# Mutations in a minibinder against a halobacterial DUF3303 protein

The target is a DUF3303 domain-containing protein from Halobacteria.

Target sequence: MLFLTYWKVNESMPVEDRNEIAMELTREQQFPPDGVELVRWDGTPDGWGIALMEADDFAAVNNALNMWRTAAGTSAFFEETKTAPAAPTEDIIAQQAAMLEDSPAE

Starting binder sequence: SPYSAAELSPYRDFAESLVDAALKNNPDLSRDEAREKVKEALKRLLAPGGLDDPALLDEVRSVFGPVMAGAMRRDARNRPDALQAFYDRFLA

Here is the predicted structure of the unmutated complex.
Amino acid sequence: MLFLTYWKVNESMPVEDRNEIAMELTREQQFPPDGVELVRWDGTPDGWGIALMEADDFAAVNNALNMWRTAAGTSAFFEETKTAPAAPTEDIIAQQAAMLEDSPAE
Amino acid sequence: SPYSAAELSPYRDFAESLVDAALKNNPDLSRDEAREKVKEALKRLLAPGGLDDPALLDEVRSVFGPVMAGAMRRDARNRPDALQAFYDRFLA
């Protein structure tokens, strides 16, 4: 099941600390956790980005995000996150088109 | 103390996360033993020279794992007075 996450880092946390957390999580093979595949993981210079994750359920995705939150200790790693189930836009369009064909005209 | 209970509330959640990490990395510990590990580690990290002691940092990493040991080290470095106030009020 595919999930799309938008994330924005907490810029009040020093970049050095955010980088240290990232190195601890990635170099110690802690992230991504078992049960999550990172299909895509992109950041921008403005401290926001996306993660496209394959997982069985939202709980597995939320656990992956919580690794970053707990690594921040008493700080917040993220200013904001937003996660939702996702599919390729072409597949959503095709499914909607098929639904309109099967529905009575009203 | 210059810190209110509300200002120290995030430290209670952090301490519980540390207990959970100690139990995960040391499955034979009781929860009370894990709490004592947290208390001892915070006291030693806050003591003069604690953050500069490689043997202490290695021990903390062994008990709590690399990620939570990093979190403890960063909080002790960046907010030592608030962490000390939490320790004095809720752990001592």

Every structure and outcome described here is a computed prediction, and none comes from a binding measurement.

## R61Q and D75Q

The first variant mutates two charged residues of the starting binder, which serves as the parent until a variant outranks it. R61, in helix 3, forms a salt bridge with target E28. D75, in helix 4, lies against the target's loop residue T74 and hydrogen-bonds to it, including to its backbone.

The variant ranks about level with the parent and is not kept. Q61 has no lasting target contact, and Q75 retains only a hydrogen bond to T74. Binder P10 comes to rest against T74, while binder R73 loses its salt bridge to target E20. Either the lost interactions matter little, or gains and losses offset each other.

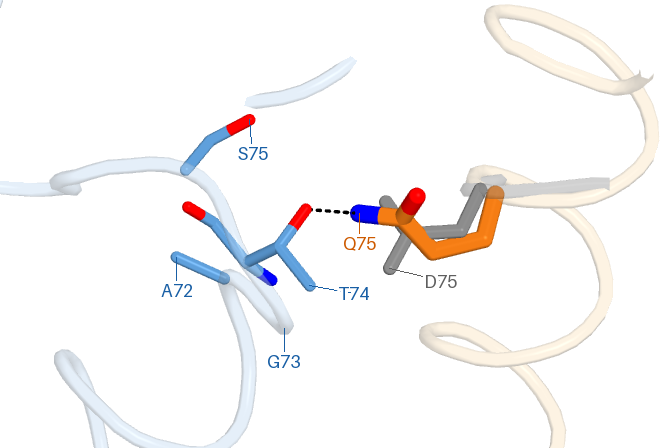
D75Q beside target A72, G73, T74 and S75, with the old side chain in gray, the new one in orange and target residues in blue. The close-ups each come from a single predicted structure, whose polar contacts are dashed; the discussion ignores those that don't recur across predictions.

## F14G and M68Q

Binder F14, in helix 1, covers target G73 and T74, and binder M68, in helix 4, sits against target T70.

With both replaced, the design ranks worse. G14 no longer reaches the target, Q68 only grazes T70, and binder V67 loses contact with target E24. Reduced nonpolar packing is a likely cause, and glycine may also loosen helix 1, but the effects of the two mutations cannot be separated.

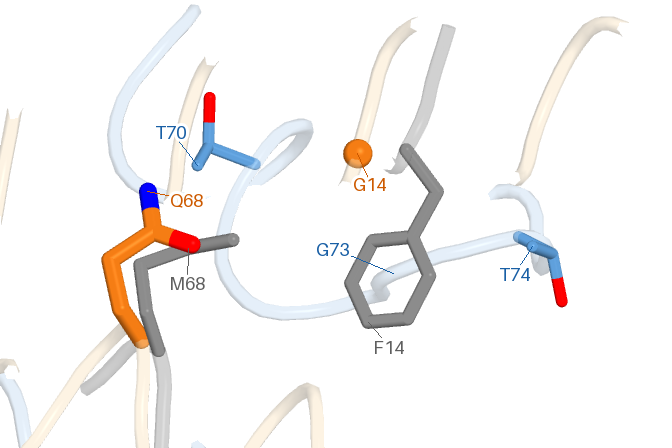
F14G and M68Q with target T70, G73 and T74.

## F14T and R79L

This variant pairs a threonine in place of the F14 ring, which contacts target G73 and T74, with a leucine in place of R79, a binder loop residue that hydrogen-bonds to target T74 and S75.

The pair is predicted to destabilize the complex. T14 still touches T74 but not G73, and L79 barely reaches T74, although binder A71 now meets target A71. A small, branched side chain probably covers the target loop less well than a flat ring. The lost hydrogen bonds at position 79 may also contribute.

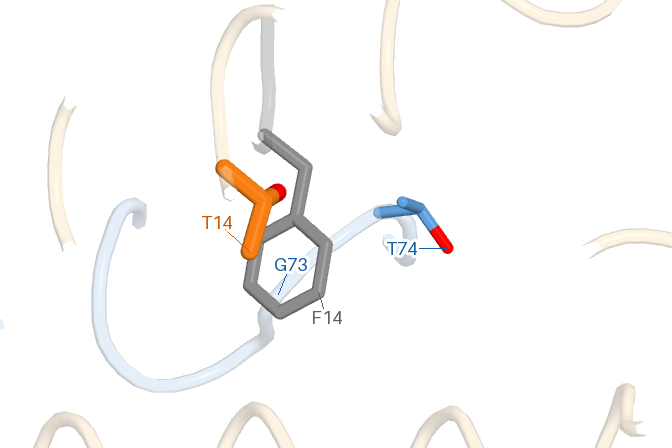
F14T next to target G73 and T74.

## D75L and R79K

Both mutated binder residues hydrogen-bond to the same target loop, D75 through T74 and R79 through T74 and S75.

The prediction shows essentially no change, and the parent stays. L75 keeps the packing against T74 without the hydrogen bonds, and K79 only brushes S75. Binder P10 gains contact with target T74, and binder P66 and V67 with target Q30, while V67 loses target E24 and binder R74 loses its packing against target D17. The original hydrogen bonds appear replaceable, perhaps because new packing compensates.

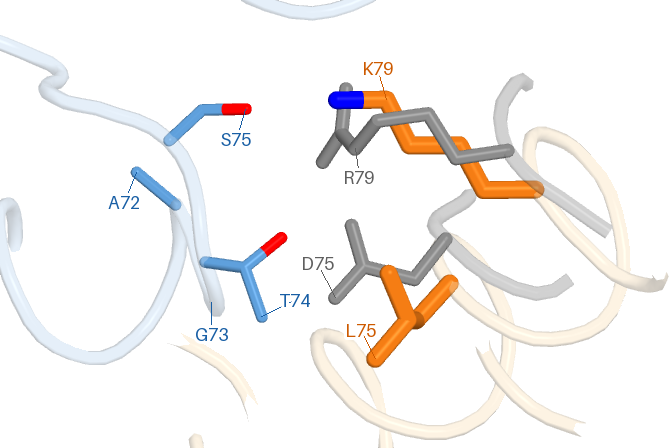
D75L and R79K with target A72, G73, T74 and S75.

## A71Y

Binder A71, in helix 4, lies close to target T70, A71 and G73 but hardly touches them.

Tyrosine here ranks far worse, and the binder can no longer be placed reliably on the target. The likely explanation is lack of room: alanine may make so little contact because it is small, even though the two backbones are too close to admit a ring.

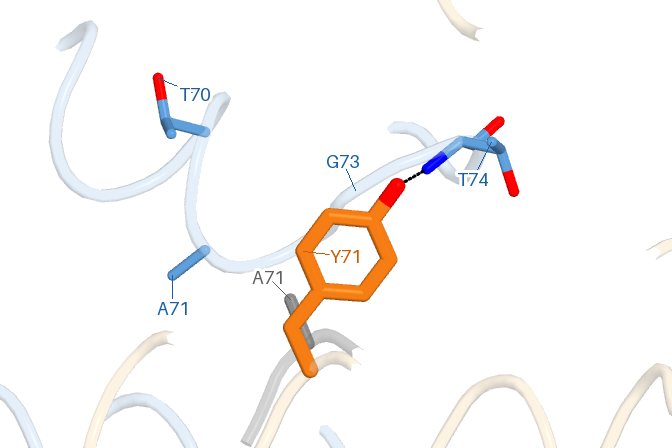
A71Y among target T70, A71, G73 and T74.

## R74D

Binder R74, in helix 4, lies against target D17 and I21, forms salt bridges with target E20 and E24, and hydrogen-bonds to the backbone of target A71.

The aspartate variant comes out far behind in the prediction, with no trustworthy binding mode. Aspartate is too short to span these partners, and it presents a negative charge to an acidic surface, so lost contacts and repulsion probably both contribute.

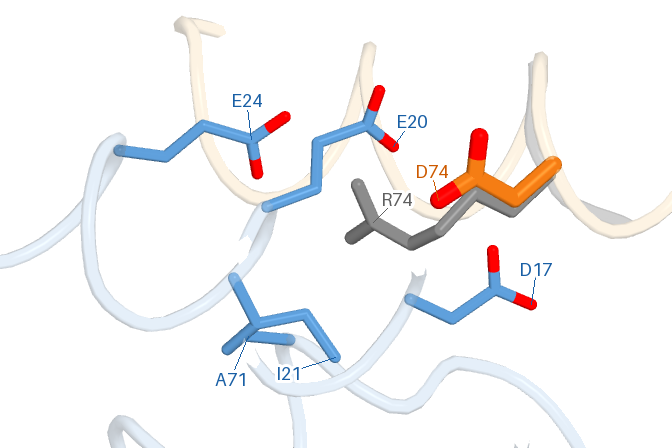
R74D, overlaid on the parent's pose, with target D17, E20, I21, E24 and A71.

## R74I

Here an uncharged, hydrophobic side chain replaces the same binder arginine, which contacts target D17, E20, I21, E24 and A71.

This variant also ranks far worse, and its placement is uncertain. Since isoleucine brings no negative charge, repulsion alone cannot account for the results at this position. The site seems to need the reach, positive charge and hydrogen bonding of arginine.

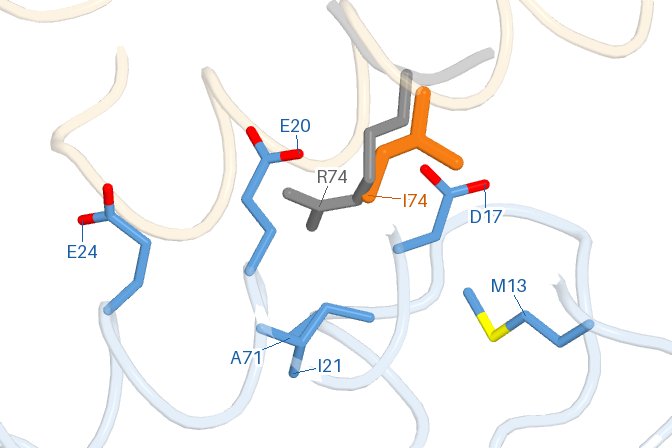
R74I with target M13, D17, E20, I21, E24 and A71.

## R61H and A71P

Binder R61 pairs with target E28, and binder A71 makes only glancing contact with target T70, A71 and G73.

Together the mutations are predicted to destabilize the complex severely, and no dependable pose emerges. Proline lacks the backbone NH that a helix needs and could distort helix 4, which carries most of the interface. It is the likelier cause, since the earlier R61Q variant gives up the E28 salt bridge without falling behind, but this variant does not isolate it.

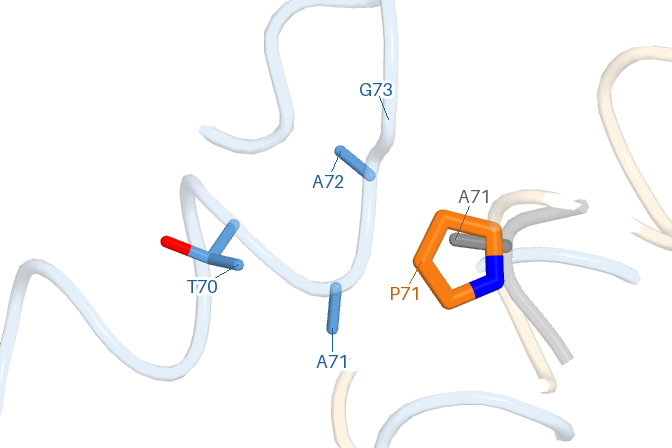
A71P beside target T70, A71, A72 and G73.

## F14Y and A71H

F14Y adds a hydroxyl to the binder ring that covers target G73 and T74. A71H places a ring at the binder position that skims target T70, A71 and G73.

The variant falls far behind the parent, without a well-defined position on the target. Crowding by histidine would agree with the A71Y result and could suffice as an explanation, so the effect of F14Y remains unknown.

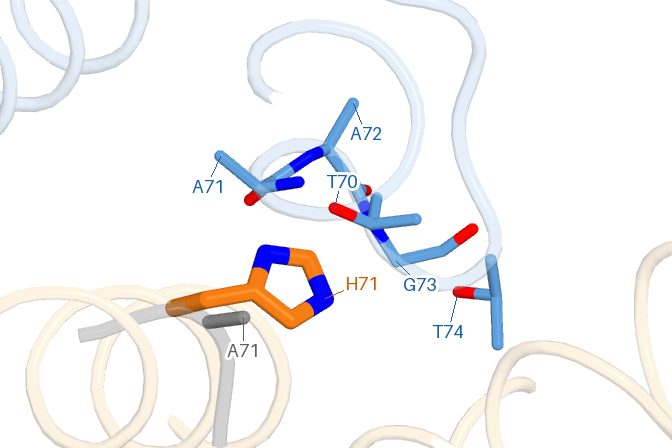
A71H with target T70, A71, A72, G73 and T74.

## S17N

Binder S17, in helix 1, makes no persistent contact with the target.

The asparagine variant ranks better and becomes the new parent. N17 rests against target T70, which binder M68 also contacts. The longer side chain probably closes a gap that serine cannot span, extending the interface along helix 1. As the only mutation in the variant, S17N accounts for the gain.

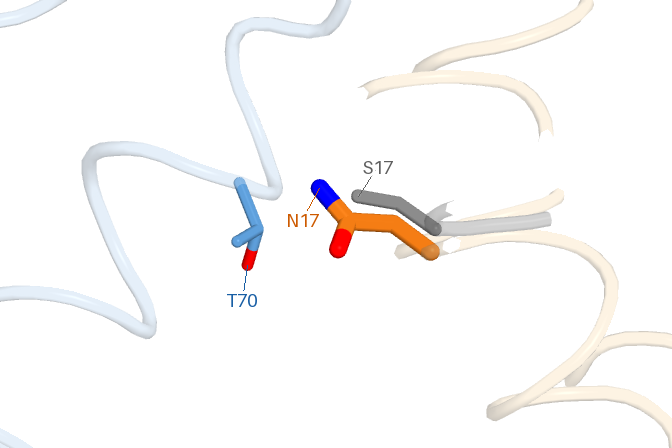
S17N next to target T70.

## R74I on the S17N parent

R74I is now tested in the presence of binder N17. The arginine it replaces contacts target D17 and I21, the carboxylates of target E20 and E24, and the backbone of target A71.

Once again the variant ranks far worse, although this time its contacts can be read. I74 still lies against D17 and I21 but forms neither the salt bridges nor the backbone hydrogen bond. Binder R61 picks up target E24 and binder A71 meets target A71, while binder R79 loses its hydrogen bond to target S75. Packing survives yet the rank drops, which suggests that the polar interactions of R74 supply much of its value.

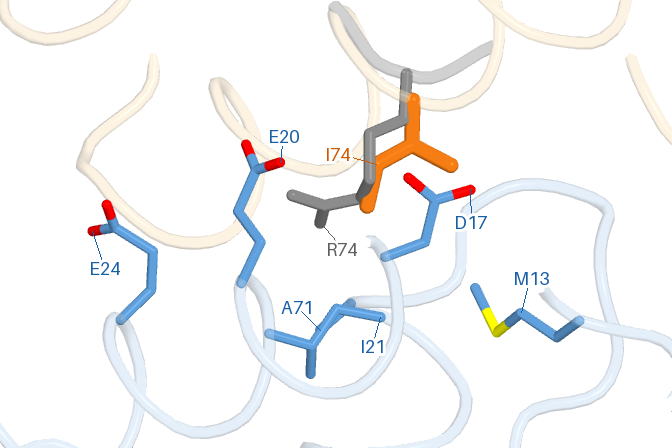
R74I in the S17N background, with target M13, D17, E20, I21, E24 and A71.

## D75E and R79N

Binder D75 touches and hydrogen-bonds to target T74, and binder R79 hydrogen-bonds to target T74 and S75.

This pair comes out ahead in the prediction and joins S17N in the parent. E75 keeps the packing and a hydrogen bond to T74, though not the bond to its backbone, and N79 only grazes T74. Elsewhere, binder P66 gains contact with target Q30, and binder R77 adds a salt bridge to target E20. The longer glutamate, which also suits a helix better than aspartate, may let helix 4 settle more favorably, but neither mutation can be credited alone.

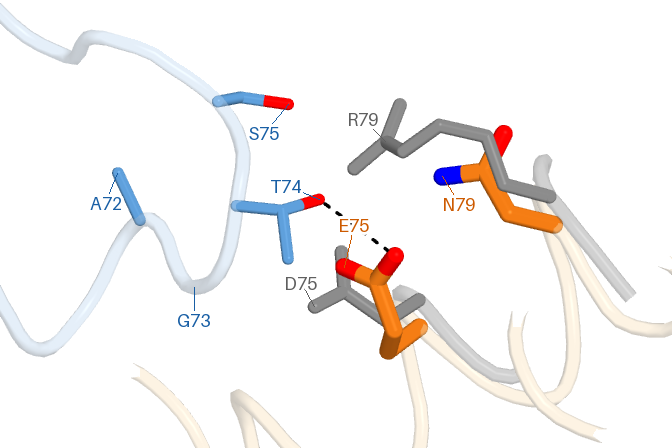
D75E and R79N with target A72, G73, T74 and S75.

## E75D and N78H

Binder E75, which lies against target T74 and hydrogen-bonds to it, returns to aspartate. Binder N78, in helix 4, hydrogen-bonds to target D17 and becomes histidine.

The result ranks worse than the parent. H78 preserves the bond to D17. D75 still hydrogen-bonds to T74 but no longer packs against it, and binder P66 and V67 both lose target Q30. The lost packing points toward the shorter side chain at position 75, though histidine may share responsibility.

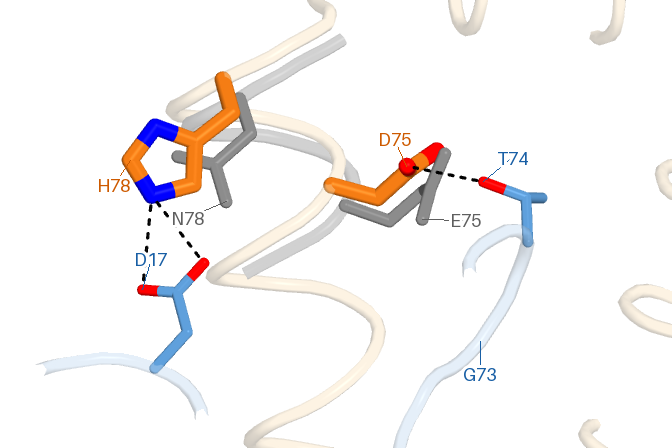
E75D and N78H with target D17, G73 and T74.

## K43E

This mutation reverses the charge of binder K43, a helix 2 residue with no stable target contact.

The ranking is about the same, and the mutation is not carried forward. E43 does not engage the target either, so its charge is probably too remote to matter.

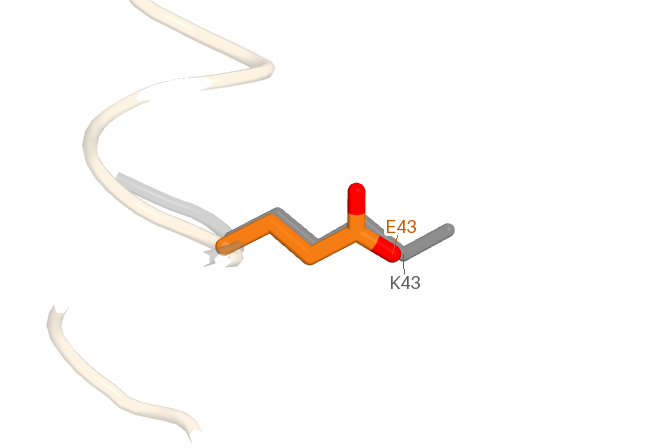
K43E, with no target residue near enough to be drawn.

## R61K and E75D

Both binder mutations preserve charge and shorten the side chain. R61 forms the salt bridge with target E28, and E75 packs against and hydrogen-bonds to target T74.

The prediction puts this variant behind the parent. K61 scarcely reaches E28, D75 keeps only a hydrogen bond to T74, and binder P66 loses target Q30. Both variants containing E75D thus rank worse and lose packing at T74 and Q30. This supports a preference for glutamate over aspartate, although E75D is never tested alone.

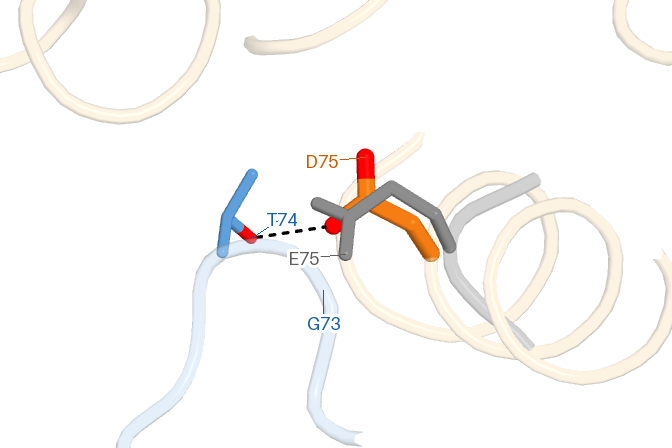
E75D beside target G73 and T74.

## Y11D

Binder Y11, in helix 1, rests against target T74.

Aspartate here is predicted to destabilize the complex greatly. D11 makes no lasting target contact, and the binder shifts its pose, with binder E7 forming a salt bridge to target R69 and binder P66 losing target Q30. The tyrosine ring probably helps seat helix 1 on the target loop, a role that a short, charged side chain cannot fill and the new salt bridge does not replace.

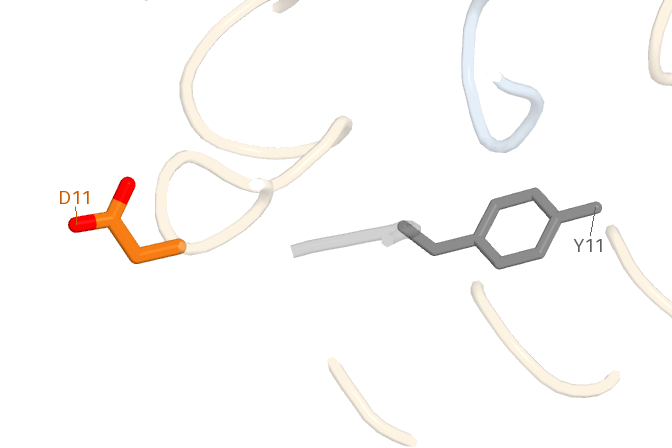
Y11D, with the parent overlaid on the variant's pose and no target residue near enough to be drawn.

## The final design

The best design carries S17N, D75E and R79N. It ranks far better than the starting binder, and its interface is predicted with confidence.

Final binder sequence: SPYSAAELSPYRDFAENLVDAALKNNPDLSRDEAREKVKEALKRLLAPGGLDDPALLDEVRSVFGPVMAGAMRREARNNPDALQAFYDRFLA

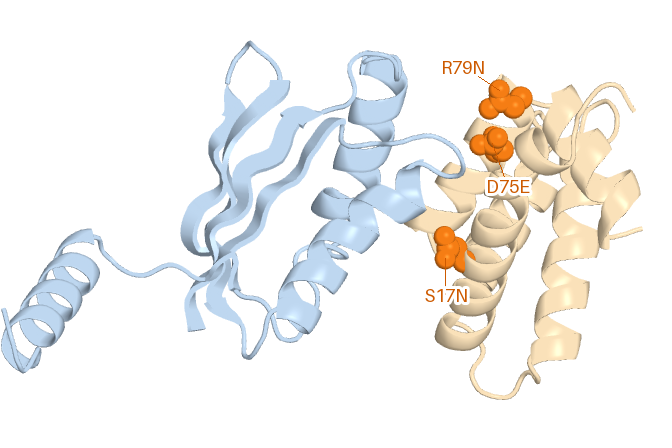
The final complex, with the target in pale blue, the binder in pale orange and the side chains that differ from the start as orange spheres.

## What the predictions favor against this target

The acidic target helix bearing D17, E20 and E24 is best met by long, positive side chains on binder helix 4. R74 is the clearest requirement, as neither aspartate nor isoleucine substitutes for it. Binder R73 and R77 add salt bridges, though neither is mutated here, and binder N78 hydrogen-bonds to D17. The salt bridge from binder R61 to target E28 appears less critical.

Around target T70, G73 and T74, the predictions favor close packing: rings at binder positions 11 and, less certainly, 14, and asparagine over serine at 17. Glutamate at binder position 75, together with asparagine at 79, is preferred to the starting pair, and the hydrogen bonds of R79 seem dispensable. Binder P10, P66, V67 and M68 supply further nonpolar contact, but their individual contributions are not established.

Binder position 71 is best left as a small, helix-compatible alanine. The changes to avoid are a ring or proline there, loss of the arginine at 74, and small side chains in place of the aromatic residues at 11 and 14.